# Nanobody substitutions against a YbjN domain-containing protein

The target is a bacterial YbjN domain-containing protein: MALIESTRVHRISPLDVVERMAAGNNWPFERAGEDEIGLVVTGRWTNYQVSFTWMNEIETLHLACAFDMKVPEPRLADVQKLIAMINEQMWIGHFDVWTQNGVIMFRHALVLAGGVAASGRQCEAVLATALDSCERYFPAGEA

Starting nanobody, numbered sequentially rather than by an antibody scheme: QVQLQESGGGLVQPGGSLRLSCAASGTTLALHLVGWYRQAPGKERELVASIITVLLKSYAESVEGRFTISRDNVKNTLYLQMNSLKPEDTAMYYCRDHNTDSWGQGTQVTVSS

Predicted structure:
């Protein structure tokens, strides 16, 4: 009977990379289970609530970036049209408005399929793009 | 087909605690807007709490500070931790997934001495 078992390679979670990035920048963060981390990032106009979610089955790290603004129902159609025009100008990520609660967020997914590890520089780059986009198109939380 | 199944309701004394669960099948709750609603006898169904992400949670004013919504994406389950329960919290509690426009069948919470 073999007493030596093969050691499973411990895969570094992409969220561990995000956590180290948050700690290195002194951003408050909160882990939720094994698959989500939330960060509060200070921007030029406001604080942003940033969530990274690891979707293990499709090996994808999803970023959502929201700010403290809710679109009233009568303005949803106008905001959706504005967002469509903004998205035409964007190469990385896109904006959505969630019609049920009026929240606007920037979203982008980093596909790591094929055994690719997330790097700190990739996570920083996608976060910087999200913040730049939010501040460019929604200064001071304006729709 | 999407199914949401609530559990964890019951009878509890004022000041007590309960934890509600909503197990989902036929969809994933990750990155969905999901929430808990309640309906007391003779009243309209009202939002209690909702969550999109760990940082994007919303609570009715009447439960803020006492209730906590959370989600376990691995178990595909939404939770509502209810502390410091009051008689006015007595209601049928429903889980809703807004992205699939789905409701559970409800679980009864009764707060009385």
């Amino acid at each position: 009977m073999a007493l030596i078992e093969s050691t499973r390679v411990h895969r570094i979670s992409p969220l561990d990379v995000v956590e180290r990035m948050a700690a290195g920048n002194n951003w408050p963060f909160e882990r939720a289970g094994e698959d989500e981390i939330g960060l509060v990032v200070t921007g030029r106009w406001t604080n942003y609530q940033v969530s990274f979610t690891w979707m293990n089955e499709i090996e994808t790290l999803h970023l959502a970036c929201a700010f403290d603004m809710k679109v009233p129902e009568p303005r949803l159609a106008d905001v959706q049209k504005l967002i469509a025009m903004i998205n035409e100008q964007m190469w990385i990520g896109h904006f959505d408005v969630w019609t049920q609660n009026g929240v606007i967020m920037f979203r982008h997914a980093l596909v790591l399929a094929g055994g690719v590890a997330a790097s700190g520089r990739q996570c920083e780059a996608v976060l910087a793009t999200a913040l730049d986009s939010c501040e460019r198109y929604f200064p001071a939380g304006e729709a | 087909q999407v199914q949401l199944q609530e559990s964890g309701g019951g009878l509890v004394q004022p000041g007590g605690s309960l934890r509600l669960s909503c197990a989902a099948s036929g969809t994933t709750l990750a990155l969905h807007l999901v929430g808990w609603y309640r309906q007391a006898p003779g009243k309209e169904r009202e939002l209690v709490a909702s969550i999109i992400t760990v940082l994007l949670k919303s609570y009715a004013e009447s439960v803020e500070g006492r209730f906590t919504i959370s989600r376990d994406n691995v178990k595909n389950t939404l939770y509502l931790q209810m502390n410091s329960l009051k008689p006015e919290d007595t209601a049928m509690y429903y889980c809703r997934d807004h992205n699939t426009d789905s409701w559970g069948q409800g679980t009864q919470v009764t707060v009385s001495s």

All structures and substitution effects described here are computed predictions, not measurements.

1. H32→L/S58→D is predicted to impair binding relative to the starting nanobody, the first reference. Binder H32 only grazes target W98, and leucine likewise just brushes target T53, M55, H62 and R107. Binder D58 gains a salt bridge to target K70, while binder L55 loses target Q49. Neither substitution can be blamed alone, and both are dropped.

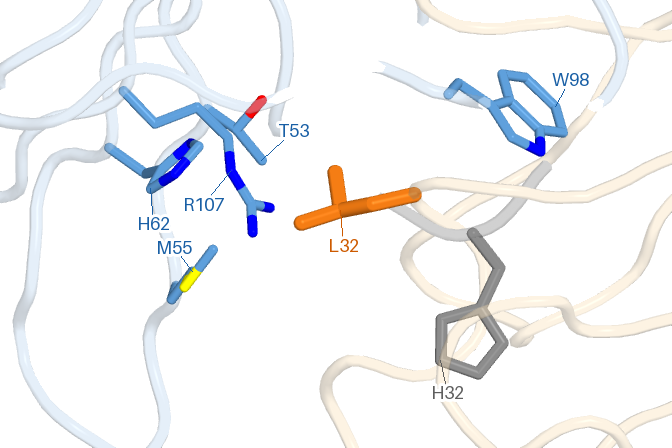
H32→L, with the old side chain in gray, the new one in orange, and target T53, M55, H62, W98 and R107 in blue. The close-ups each come from a single predicted structure, whose polar contacts are dashed; the discussion ignores those that don't recur across predictions.

2. T53→G is expected to reduce affinity sharply. In the reference, binder T53 rests against target S51 on a strand; with glycine, the nanobody cannot be placed reliably. Removing the side chain may both cost that packing and loosen CDR2.

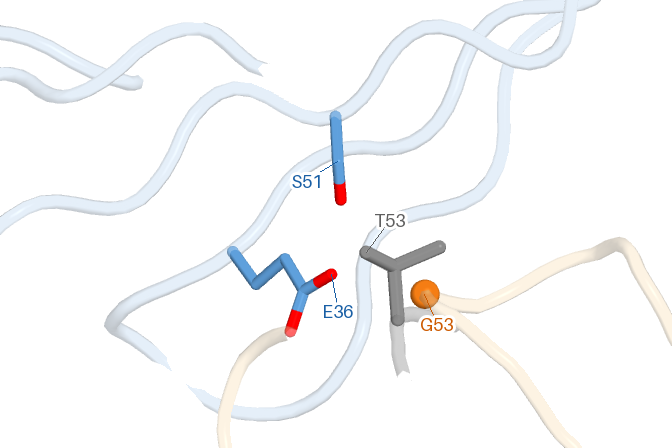
T53→G beside target E36 and S51.

3. I52→V/T53→D is computed to be highly unfavorable. Binder I52 originally lies against target W98 and M105, and binder T53 against target S51, but this design has no dependable bound model. A shorter hydrophobic side chain or a charge in a tight site could each be responsible.

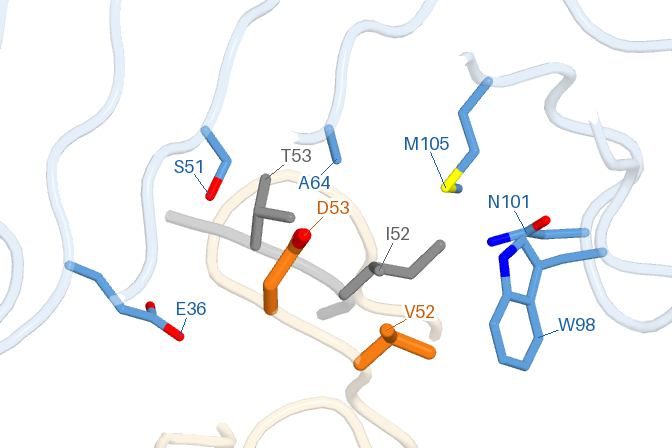
I52→V/T53→D with target E36, S51, W98 and M105.

4. L31→D is predicted to be very harmful. This CDR1 leucine covers target T53 and H62, and aspartate leaves the binding geometry uncertain. The patch probably suits a nonpolar side chain better than a carboxylate, which is costly to remove from water.

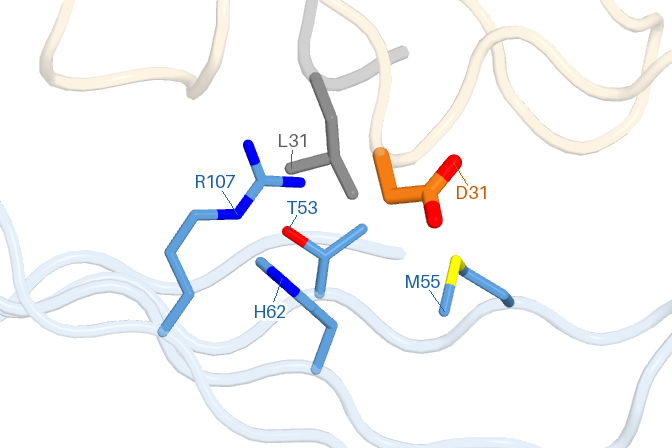
L31→D near target T53, M55, H62 and R107.

5. L55→K is predicted to improve binding. The CDR2 lysine keeps leucine's contacts with target G38, L39 and Q49, reaches target V40, and forms a salt bridge with target E30. Its aliphatic stem appears to stand in for leucine while its tip adds a complementary charge. This design becomes the reference.

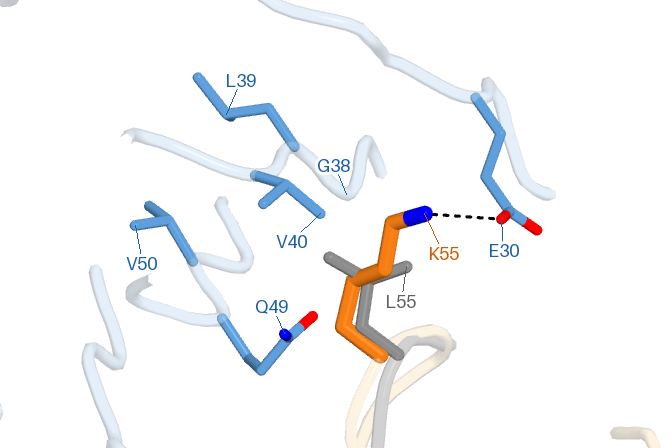
L55→K among target E30, G38, L39, V40 and Q49.

6. For L33→F/K55→L, the expected effect is reduced affinity. Binder F33 still meets target W98 and Q100 but loses target N101, and binder L55 gives up target V40 and the salt bridge to target E30. Undoing the previous gain could explain the result, so the effect of phenylalanine is unresolved. The reference keeps K55.

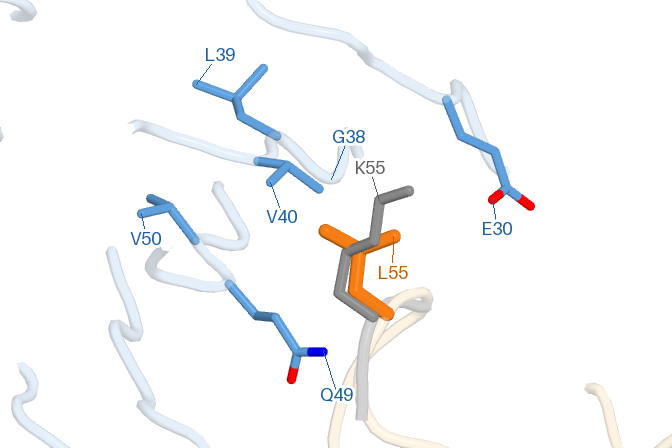
K55→L with target E30, G38, L39, V40 and Q49.

7. T53→S is predicted to impair binding severely. Serine hydrogen-bonds to target S51 in place of threonine's packing. Elsewhere, binder L33 loses target N101, and binder K55 and L56 lose target Q49. Both side chains carry a hydroxyl, which suggests that threonine's methyl group helps seat the loop.

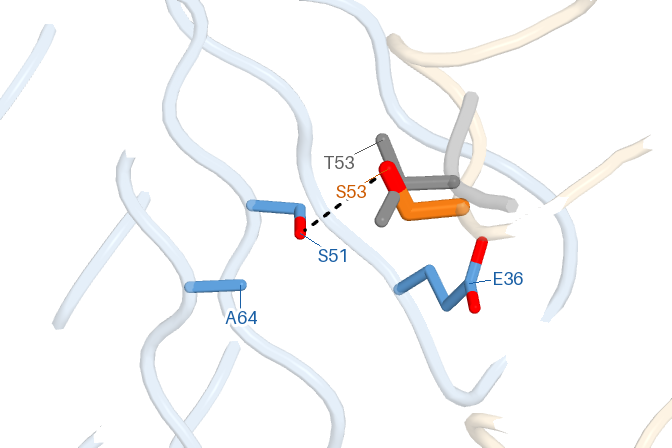
T53→S next to target E36, S51 and A64.

8. L31→M is computed to be about neutral. In this reference binder L31 lies against target H62, whereas the longer methionine also reaches target M55 and A64. The wider contact brings no evident benefit, and leucine stays.

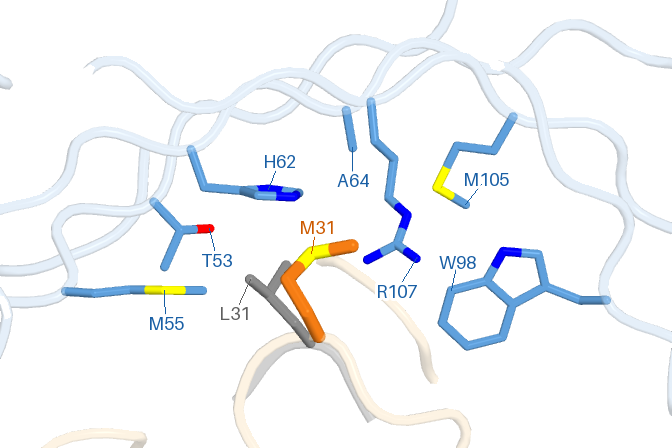
L31→M facing target T53, M55, H62 and A64.

9. L33→N is expected to enhance affinity. Binder L33 touches target W98 and the loop residues Q100 and N101; asparagine stays against W98 and hydrogen-bonds to Q100. CDR2 also adjusts: binder T53 and the backbone of binder K55 gain hydrogen bonds to target S51, although binder I52 and L56 lose some packing. An amide seems well matched to this polar target loop. The design, carrying N33 and K55, is the new reference.

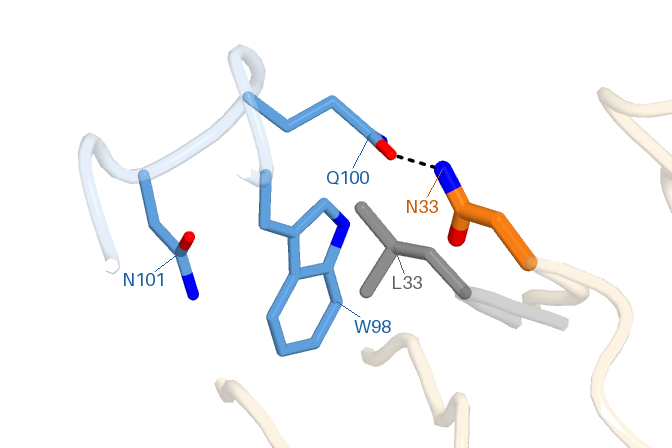
L33→N alongside target W98, Q100 and N101.

10. H98→F is predicted to be harmless, with no clear gain. The CDR3 histidine hydrogen-bonds to target Q100, and phenylalanine leans on the same residue instead. That hydrogen bond appears dispensable, and the reference is unchanged.

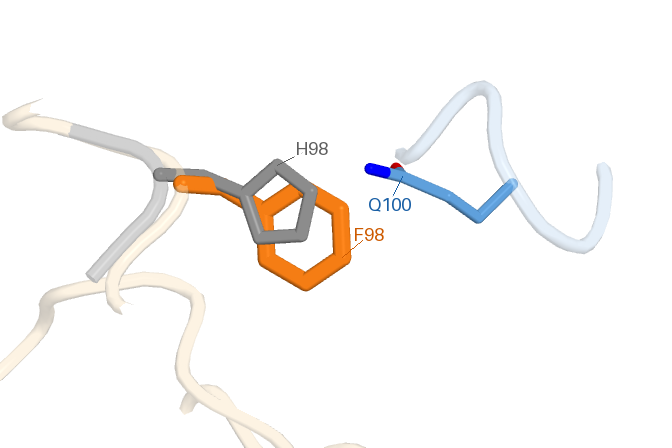
H98→F beside target Q100.

11. L31→M, now in the presence of binder N33, is computed to be unfavorable. Leucine already contacts target T53, M55 and H62 here, and methionine adds no partner, while binder K55 loses target V50. The extra flexibility of methionine may be offset by new contacts in design 8 but not here.

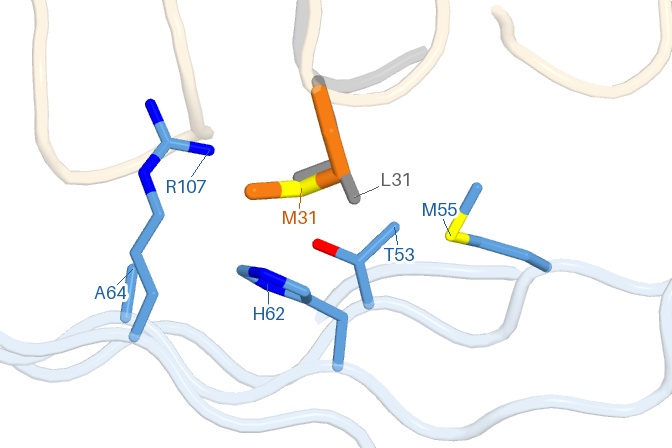
L31→M with target T53, M55, H62, A64 and R107.

12. K55→L on its own is expected to reduce affinity greatly. Leucine retains target G38, L39 and Q49 but loses the salt bridge to target E30, the contact with target V50 and the backbone hydrogen bond to target S51. Binder T53 also loses its hydrogen bond, and binder L56 leaves target W98 and M105. Lysine therefore seems to anchor the surrounding stretch of CDR2.

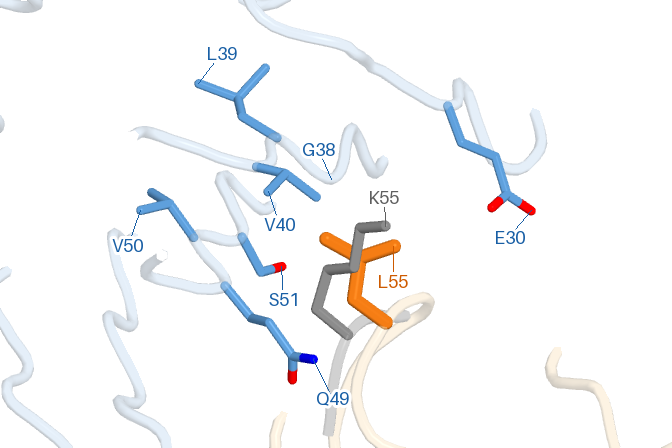
K55→L among target E30, G38, L39, Q49, V50 and S51.

13. With H98→G, predicted binding is essentially unchanged. Glycine gives up the hydrogen bond to target Q100 and makes no persistent contact. Together with design 10, this implies that the binder's side chain at 98 contributes little. Histidine is retained.

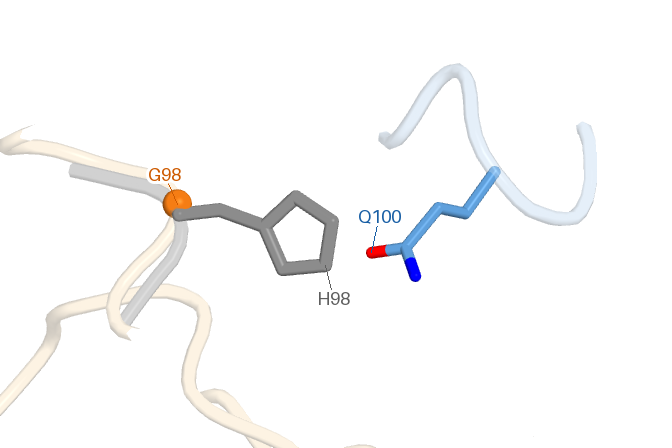
H98→G near target Q100.

14. S58→E is predicted to be harmful. Binder S58 only skims target W98 and N101, whereas glutamate forms a salt bridge with target K70. However, binder T53 and K55 lose their hydrogen bonds to target S51, and K55 also loses target V50. Reaching the target lysine may draw CDR2 out of position, and the substitution is not kept.

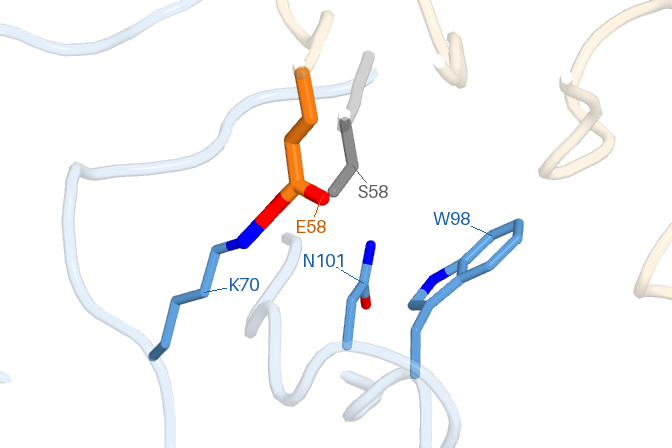
S58→E with target K70, W98 and N101.

15. I51→K/T53→R is computed to be strongly unfavorable. In the reference, binder I51 makes only a glancing contact with target W98, while binder T53 both packs against and hydrogen-bonds to target S51. No reliable complex emerges for the pair. Arginine may be too bulky for the threonine site, but its effect cannot be separated from that of the lysine.

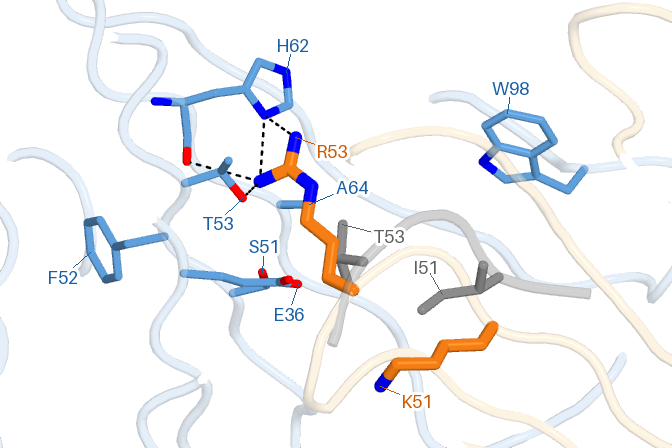
I51→K/T53→R amid target E36, S51, F52, T53, H62 and W98.

16. V34→T/S58→D is predicted to be helpful. Binder position 34 has no lasting target contact with either residue. Binder D58 turns serine's marginal contacts with target W98 and N101 into packing and hydrogen-bonds to target Q100, although binder K55 loses its backbone hydrogen bond to target S51 and binder L56 loses target W98. Aspartate here engages the target's Q100 loop rather than K70, its partner in design 1. That may explain the gain, but an indirect effect of binder T34 cannot be excluded. Both substitutions are kept.

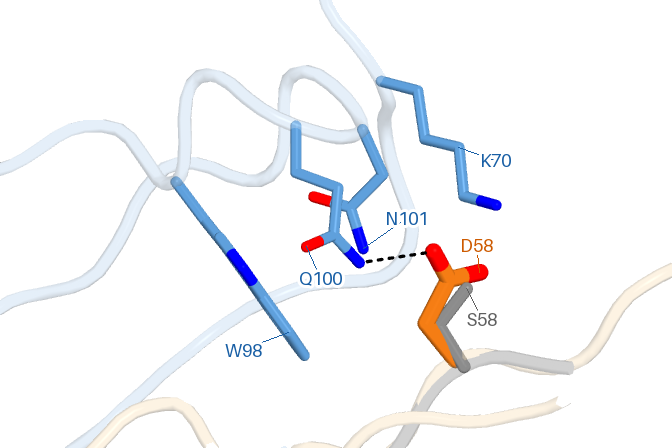
S58→D alongside target K70, W98, Q100 and N101.

Design 16 is the best overall. It carries L33→N/V34→T/L55→K/S58→D and is predicted to bind far better than the starting nanobody, with a confidently modelled interface.

Final sequence: QVQLQESGGGLVQPGGSLRLSCAASGTTLALHNTGWYRQAPGKERELVASIITVKLKDYAESVEGRFTISRDNVKNTLYLQMNSLKPEDTAMYYCRDHNTDSWGQGTQVTVSS

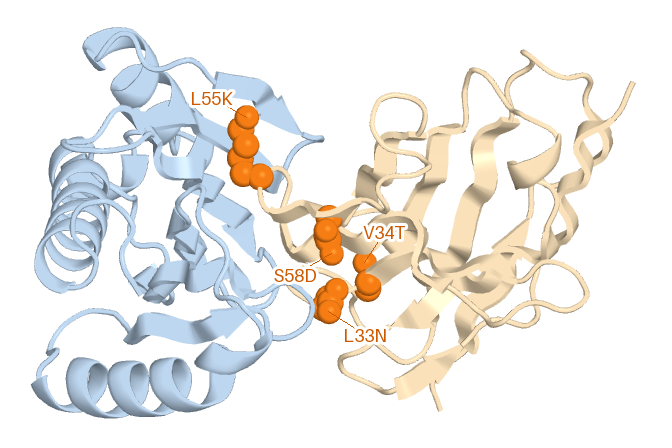
The final complex, with the target in pale blue, the binder in pale orange, and the side chains that differ from the start as orange spheres.

The predictions favor a binder that lays CDR2 against the target's strands. Lysine at binder position 55 supplies both nonpolar packing and a positive charge for target E30. Threonine at binder position 53 fits against target S51, where even serine is a poor replacement. Between them, binder V54 contacts target E30, A32 and E36, and framework N73 hydrogen-bonds to target D35, though neither position is tested by substitution.

In CDR1, the predictions favor leucine at 31 over target T53, M55 and H62. Around target W98, Q100 and N101, they favor short polar side chains that can both pack and hydrogen-bond: asparagine at binder position 33 and, together with T34, aspartate at 58. Binder position 98 tolerates both an aromatic ring and no side chain at all.

The models argue against replacing binder T53, returning 55 to leucine, or placing aspartate at 31 or glutamate at 58. A new salt bridge is not enough by itself: both designs that pair with target K70 lose CDR2 contacts elsewhere and are predicted to bind less well.